# Side-chain changes in a minibinder against a TNase-like domain-containing protein

The target is a TNase-like domain-containing protein.

Target sequence: MPERVQAVAVRQVVDGDTLRLSDGRSVRLIGINAPEIGRKGRPSEPYAEAAKKRLQALVKASDGRVGLVPGVEPKDKYGRILAHIYGRTGNNLEAQLLSEGLGYQVAIAPNVQLSGCQQQAEQQARKARAGLWRQSPVTP

Starting binder sequence: SERARMEARLRDLEAQMNEAELEYDSITRALRRGDISAPEAQRRAHRRLEELKEEYQSLLAQFQRAQQ

A model of the two together, with the target as the first chain:
Amino acid sequence: MPERVQAVAVRQVVDGDTLRLSDGRSVRLIGINAPEIGRKGRPSEPYAEAAKKRLQALVKASDGRVGLVPGVEPKDKYGRILAHIYGRTGNNLEAQLLSEGLGYQVAIAPNVQLSGCQQQAEQQARKARAGLWRQSPVTP
Amino acid sequence: SERARMEARLRDLEAQMNEAELEYDSITRALRRGDISAPEAQRRAHRRLEELKEEYQSLLAQFQRAQQ
């Protein structure tokens, strides 16, 4: 049974929604799609690098460790961990990125336990015209 | 030095794992959106990532033994 809350060491932030742990396991953050980092001659999507850098900063502020809470479905088909990630003060890092306009909220069953607060975080970013929502007309 | 060569290789493998991770996630999103219908692409990306992780772990074990 996966641990519900345990501090784990982060080896690398791959992008705004993916981490690799010091033990080699990959973690996909639940509830957020960060903009895609560019590859194969394609440029990064707007705010993709900013999302990565911000997640790096949040992990560093948490001394390189995060609290990991696996989802109801704790692994994808190929064994990538699906989890919510928390800083040392108990803040949900997906929600933090969403509130800053650095990702899109997504809800993929059965891992929808935090979808309400994550949707609120994205709405906060939309109303503030933060990041991805800077030029959005959704917030009149 | 042999240690420096191992460290450089570990960094290179790490960069390749990052690229493979990004590829896997991109394909996964595209399949979910219906932008592609080629599940074999996801399988290949997963296989590539796992091969790199295995090579990384093997070299890391060698590197750690050489430091003892």

Every structure and binding outcome here is a computed prediction, with nothing measured in an assay.

## Candidate 1

Here is the call for the binder changes p.Glu19Phe and p.Glu21Phe: predicted binding is sharply down from the starting baseline. On the binder's first helix, Glu19 forms a salt bridge with target Arg39, while Glu21 rests against target Val14 and Thr18 and hydrogen-bonds to target Ser26. Phenylalanine can make neither polar interaction, a plausible cause, although the candidate has no reliable pose to inspect.

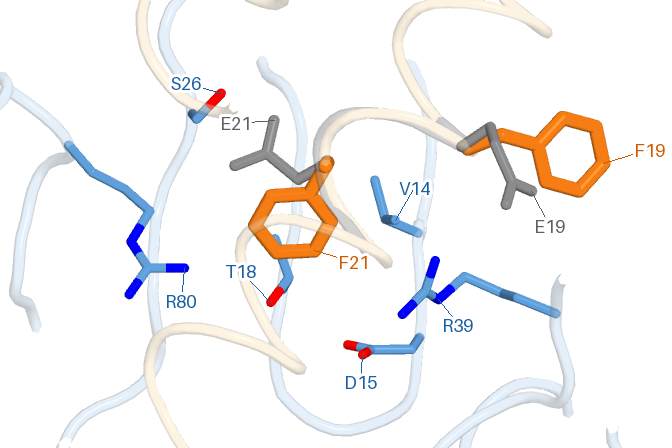
The changes p.Glu19Phe and p.Glu21Phe are laid onto the baseline pose, with old side chains gray, new ones orange, and target residues, including Val14, Ser26 and Arg39, blue. Here and below, any dashes link polar atoms that lie close in one sampled model; the text counts only contacts that most of the models share.

## Candidate 2

The changes under evaluation are p.Glu21Arg and p.Glu23Asp, and the result is predicted to be a much looser binder than the baseline. Its placement is uncertain. Binder Glu23 ordinarily pairs with target Arg39 and Lys40, which the shorter aspartate may struggle to reach. Arginine at 21 also reverses a charge facing an arginine-rich surface.

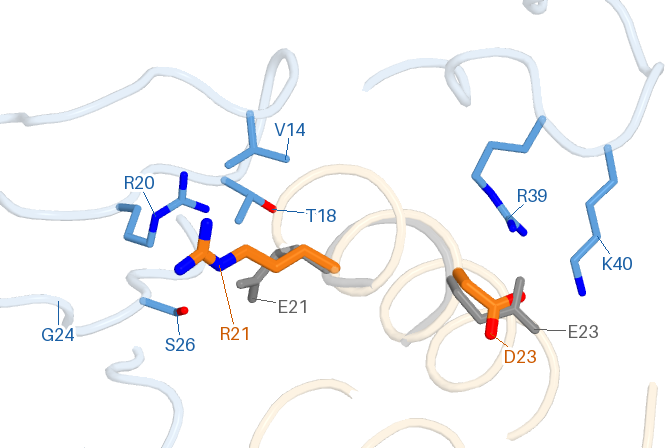
The changes p.Glu21Arg and p.Glu23Asp are overlaid on the baseline pose beside target Arg20, Ser26, Arg39 and Lys40.

## Candidate 3

With p.Arg29Lys and p.Glu40Gly, the binder is expected to bind the target more avidly. On the first helix, Lys29 keeps arginine's salt bridge to target Asp17 and remains near the like-charged target Arg28, but gives up contacts with target Asn33, Ala34 and Glu36. Binder Asn18 also loses its hydrogen bond to target Gln12. Position 40, on the second helix, has no lasting target contact before or after. These contacts do not explain the gain, and neither change can be credited alone. Both enter the baseline.

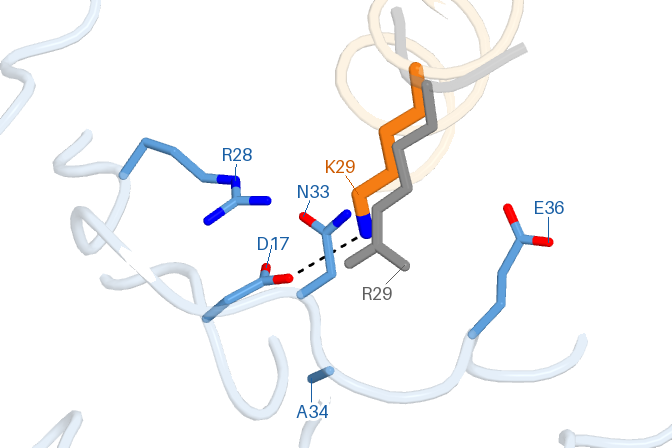
The change p.Arg29Lys appears with target Asp17, Arg28, Asn33, Ala34 and Glu36.

## Candidate 4

Against the baseline, the variant with p.Glu14Tyr and p.Glu21Leu loses heavily on predicted affinity. In the baseline, binder Glu14 pairs with target Arg11, and binder Glu21 now pairs with target Arg20. No dependable pose emerges, but two neutral replacements cannot preserve those salt bridges, which may account for the loss.

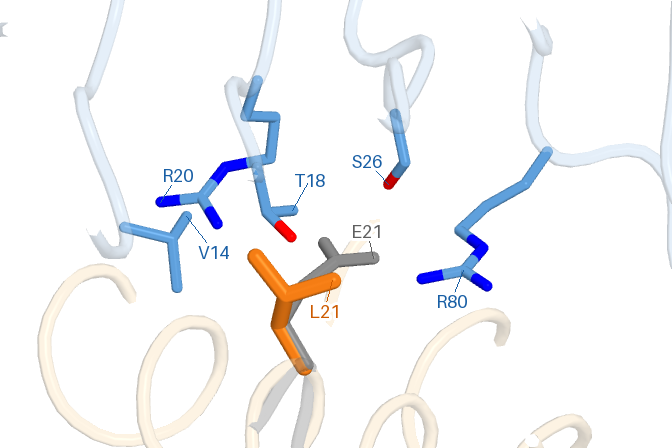
The change p.Glu21Leu is superimposed on the baseline pose among target Val14, Thr18, Arg20 and Ser26.

## Candidate 5

Modelling p.Glu14Tyr with p.Leu22Met suggests much poorer binding to the target. Binder Leu22 normally nestles against target Val14, Asp15, Ile37 and Arg39. The more flexible methionine may fit there less snugly, while tyrosine again removes the charge paired with target Arg11. The candidate cannot be placed reliably, and either change could be responsible.

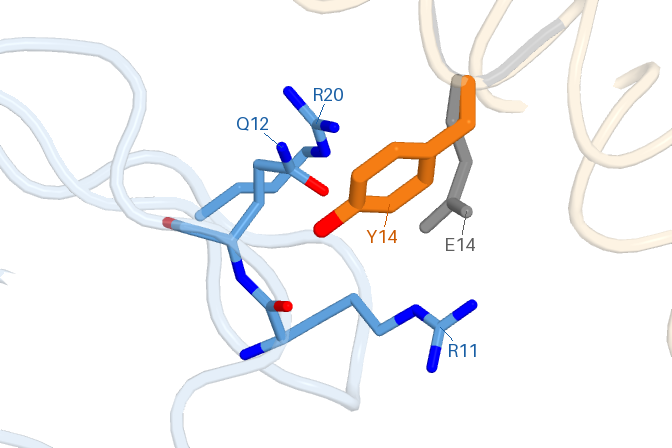
The change p.Glu14Tyr is laid onto the baseline pose near target Arg11, Gln12 and Arg20.

## Candidate 6

Against the baseline, p.Leu22Phe and p.Glu23His are predicted to leave a far poorer binder. Its bound arrangement is unresolved. A rigid aromatic ring may crowd the site that leucine fills beside target Val14 and Ile37, and a mostly neutral histidine is unlikely to replace glutamate's attraction to target Arg39 and Lys40.

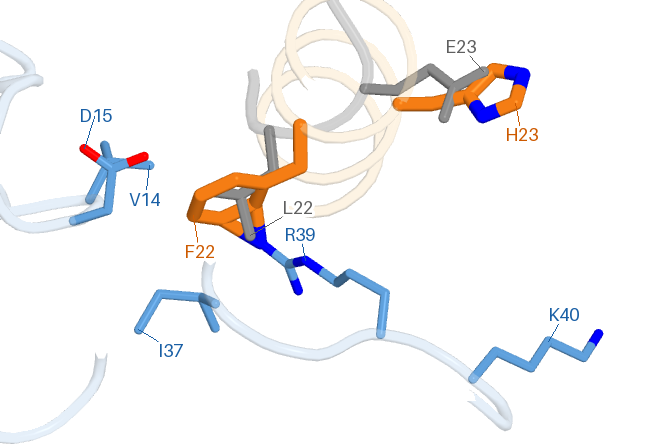
The changes p.Leu22Phe and p.Glu23His appear with target Val14, Ile37, Arg39 and Lys40.

## Candidate 7

Here is the call for p.His46Lys and p.Lys53Arg: computed binding is steeply down. Both sit on the binder's second helix. Lys46 lies against target Tyr78, as histidine does. Arg53, however, only grazes the target, losing lysine's hydrogen bonds to target Ser26 and the Gly24 backbone. Binder Tyr24 also loses its bond to target Asp76, while binder Asn18 trades packing for a hydrogen bond at target Gln12. The lost bonds may outweigh that gain.

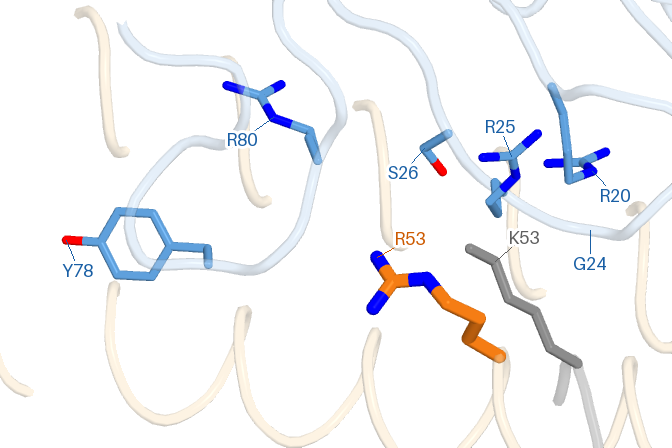
The change p.Lys53Arg is shown with target Gly24, Ser26 and Tyr78.

## Candidate 8

The pair under evaluation is p.Glu14Gln and p.Ser26Glu, and the modelled binder is far looser than the baseline. No trustworthy pose results. Glutamine keeps the shape of binder Glu14 but lacks its charge for target Arg11. Binder Ser26 only brushes target Glu36 and Arg39, and a longer, acidic side chain there might be repelled by Glu36.

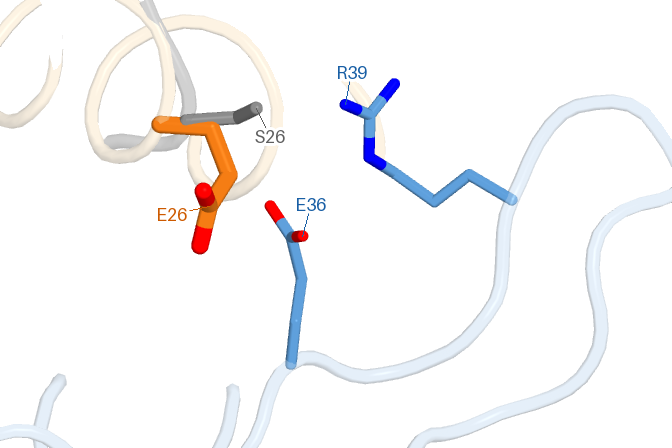
The change p.Ser26Glu is overlaid on the baseline pose beside target Glu36 and Arg39.

## Candidate 9

With p.Asn18Gln and p.Arg43Leu, the binder is expected to bind much less avidly. In the baseline, binder Asn18 touches target Gln12 and hydrogen-bonds to target Arg20, while binder Arg43 leans on target Tyr78. Glutamine's extra carbon could misplace the amide, and leucine could disturb the tyrosine contact, but the pose is too uncertain to tell.

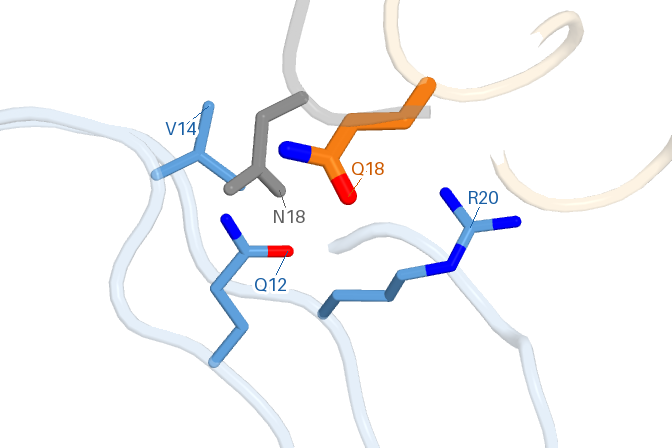
The change p.Asn18Gln appears with target Gln12, Val14 and Arg20.

## Candidate 10

Against the baseline, the variant with p.Glu23Ser and p.Lys53Phe loses on predicted affinity by a wide margin. It finds no convincing position on the target. Serine cannot form the salt bridges to target Arg39 and Lys40, and phenylalanine cannot donate hydrogen bonds to target Gly24 and Ser26, so each helix probably loses a polar attachment.

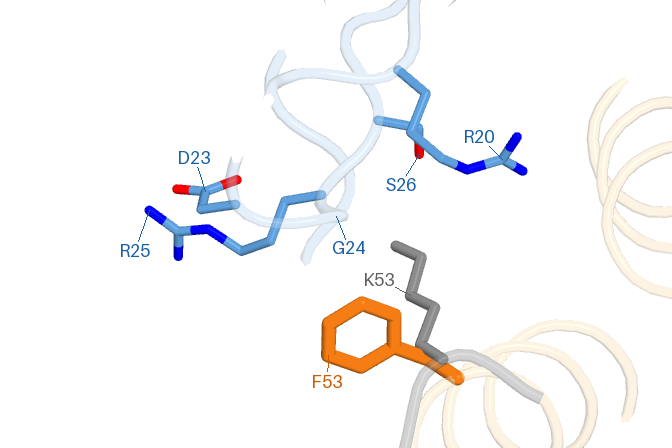
The change p.Lys53Phe is shown with target Asp23, Gly24, Arg25 and Ser26.

## Candidate 11

Modelling p.Asn18Glu with p.Glu23Ala suggests far poorer binding. Binder Glu18 hydrogen-bonds to target Gln12 and gains a salt bridge to target Lys52, but lacks asparagine's bond to target Arg20. Binder Ala23 scarcely reaches target Arg39, and the salt bridges to it and Lys40 disappear. The new charge pair apparently does not repay these losses.

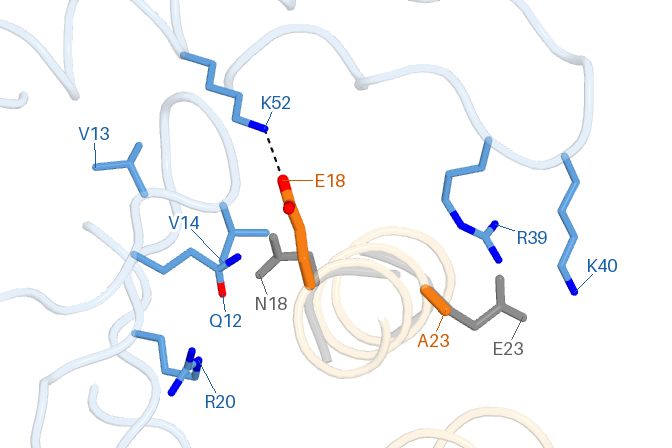
The changes p.Asn18Glu and p.Glu23Ala appear with target Gln12, Arg20, Arg39, Lys40 and Lys52.

## Candidate 12

Against the baseline, p.Glu19Arg and p.Asp25Leu are predicted to leave a much poorer binder. Binder Asp25 bridges target Arg28 and Arg80, despite lying near the acidic target Asp15 and Asp17. Leucine would put a nonpolar group into this charged cluster, and arginine at 19 would bring positive charge toward target Arg39. Without a reliable pose, both explanations remain inferences.

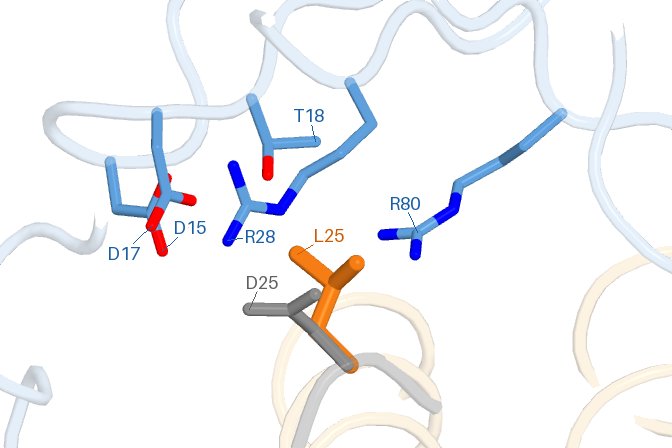
The change p.Asp25Leu is laid onto the baseline pose among target Asp15, Asp17, Arg28 and Arg80.

## Candidate 13

Here is the call for p.Asp25Lys and p.Gln57His: predicted binding is far down. The bound geometry is undetermined. Lysine at 25 might seem suited to target Asp15 and Asp17, but it would also face target Arg28 and Arg80 with a like charge. Binder Gln57 only skims target Asp23 and Gly24, though its replacement could still contribute.

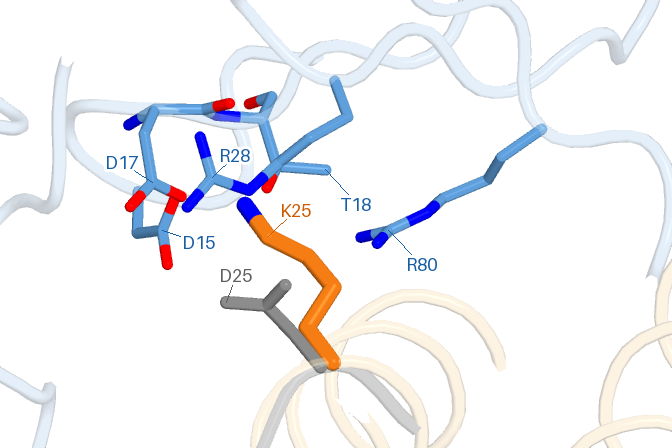
The change p.Asp25Lys is superimposed on the baseline pose with target Asp15, Asp17, Arg28 and Arg80.

## Candidate 14

The changes under evaluation are p.Tyr24Leu and p.Thr28Glu, and the result is predicted to be a tighter binder than the baseline. On the first helix, Leu24 stays against target Tyr78 but drops tyrosine's contacts with target Asp76 and Arg80. Where binder Thr28 hardly meets target Arg80, Glu28 forms a salt bridge with target Lys77 and both lies against and hydrogen-bonds to Tyr78.

Elsewhere, binder Asn18 swaps packing for a hydrogen bond at target Gln12, binder Glu21 leaves target Val14 and Thr18, and binder Arg11 meets the target's own Arg11 despite their like charges. A fuller grip on the target's Lys77–Tyr78 loop plausibly explains the gain, although neither change is tested alone. Both join the baseline.

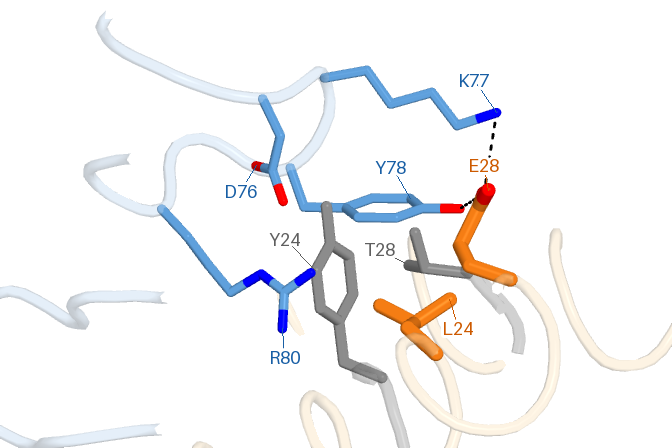
The changes p.Tyr24Leu and p.Thr28Glu appear with target Asp76, Lys77, Tyr78 and Arg80.

## Candidate 15

With p.Asp25Asn and p.Lys53Gln, the binder is expected to bind far less avidly. Binder Asn25 hydrogen-bonds to target Asp15, Thr18 and Arg80, replacing the salt bridges to Arg28 and Arg80. Binder position 53 shifts its hydrogen bond from the target's Tyr78 backbone to target Ser26. Binder Glu28 gains a salt bridge to Arg80, while binder Glu21 loses its own to target Arg20. Neutral hydrogen bonds may be a poor substitute for charge pairing here.

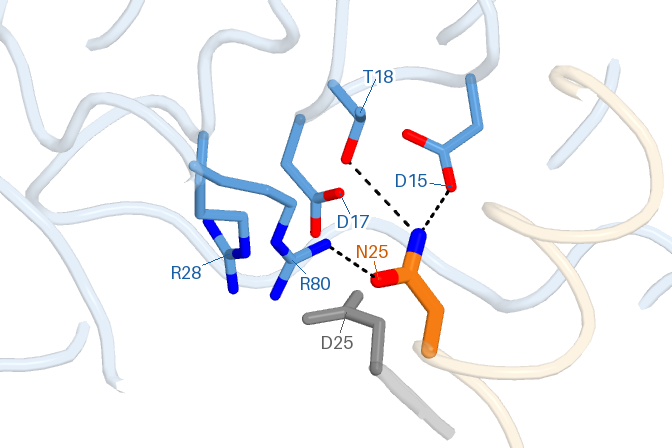
The change p.Asp25Asn is shown with target Asp15, Thr18, Arg28 and Arg80.

## Candidate 16

Against the baseline, the variant with p.Asn18Phe and p.Lys53Gln loses heavily on computed affinity. Binder Phe18 lies against target Val14 and Arg20 but cannot make asparagine's hydrogen bonds to target Gln12 and Arg20. The salt bridge from binder Glu14 to target Arg11 also goes. Binder Gln53 keeps the bond to the target's Tyr78 backbone, so the contacts point toward position 18 without isolating it.

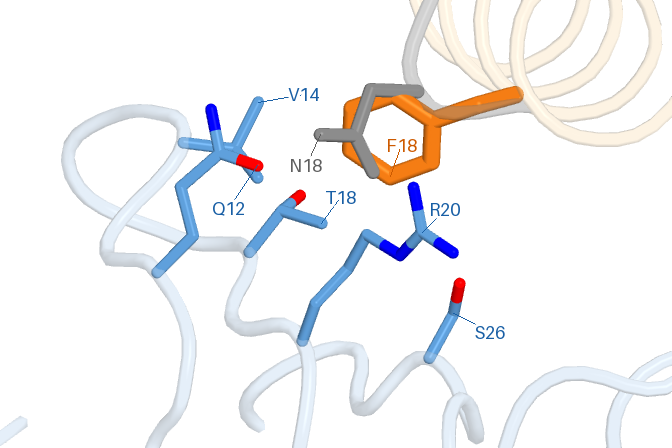
The change p.Asn18Phe appears with target Gln12, Val14 and Arg20.

## Candidate 17

Modelling p.Asp25Asn with p.Phe63Tyr suggests much poorer binding. Binder Asn25 again exchanges salt bridges for hydrogen bonds to target Asp15, Thr18 and Arg80. Position 63, on the second helix, has no persistent target contact with either ring. Seeing the loss with a different companion change strengthens the inference that the negative charge at 25 matters.

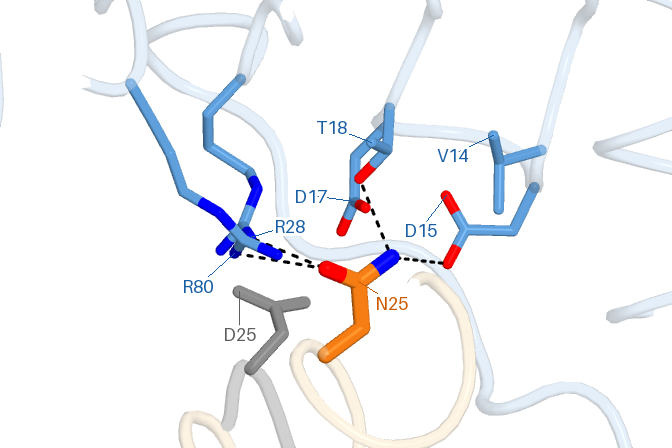
The change p.Asp25Asn is shown among target Asp15, Asp17, Thr18, Arg28 and Arg80.

## What the target wants from a binder

The best design is candidate 14, which carries p.Tyr24Leu, p.Thr28Glu, p.Arg29Lys and p.Glu40Gly. It is predicted to bind far better than the starting design, with a confidently modelled interface.

Final binder sequence: SERARMEARLRDLEAQMNEAELELDSIEKALRRGDISAPGAQRRAHRRLEELKEEYQSLLAQFQRAQQ

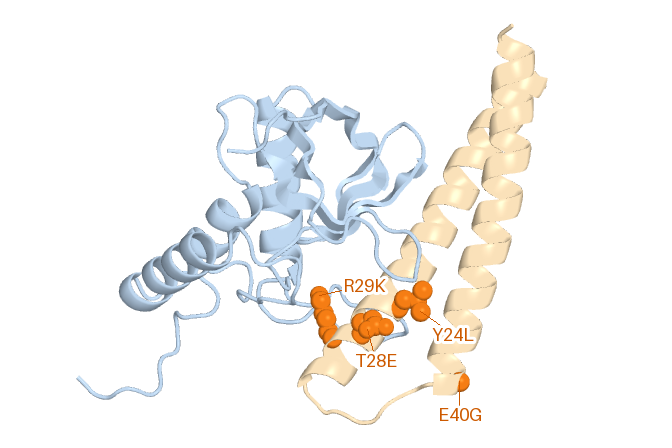
The whole final complex shows the target in pale blue and the binder in pale orange, with side chains that differ from the start as orange spheres.

The predictions favor a first helix that presents acids to the target's basic residues: binder Glu14 to Arg11, Glu19 to Arg39, Glu21 to Arg20, Glu23 to Lys40, Asp25 to Arg28 and Arg80, and Glu28 to Lys77. Binder Lys29 supplies the opposite charge for target Asp17.

Between these charges, they favor a short amide at binder position 18 for target Gln12 and Arg20, leucine at 22 against target Val14, and leucine at 24, alongside Glu28, against target Tyr78. From the second helix, binder Gln42, His46 and Lys53 also engage that tyrosine.

The predictions disfavor neutralizing or reversing the interface acids, most clearly Asp25, even though it sits near target acids. They also disfavor larger side chains at binder positions 18 and 22 and replacements for Lys53. Because every change is tested in a pair, each of these single-position preferences remains an inference.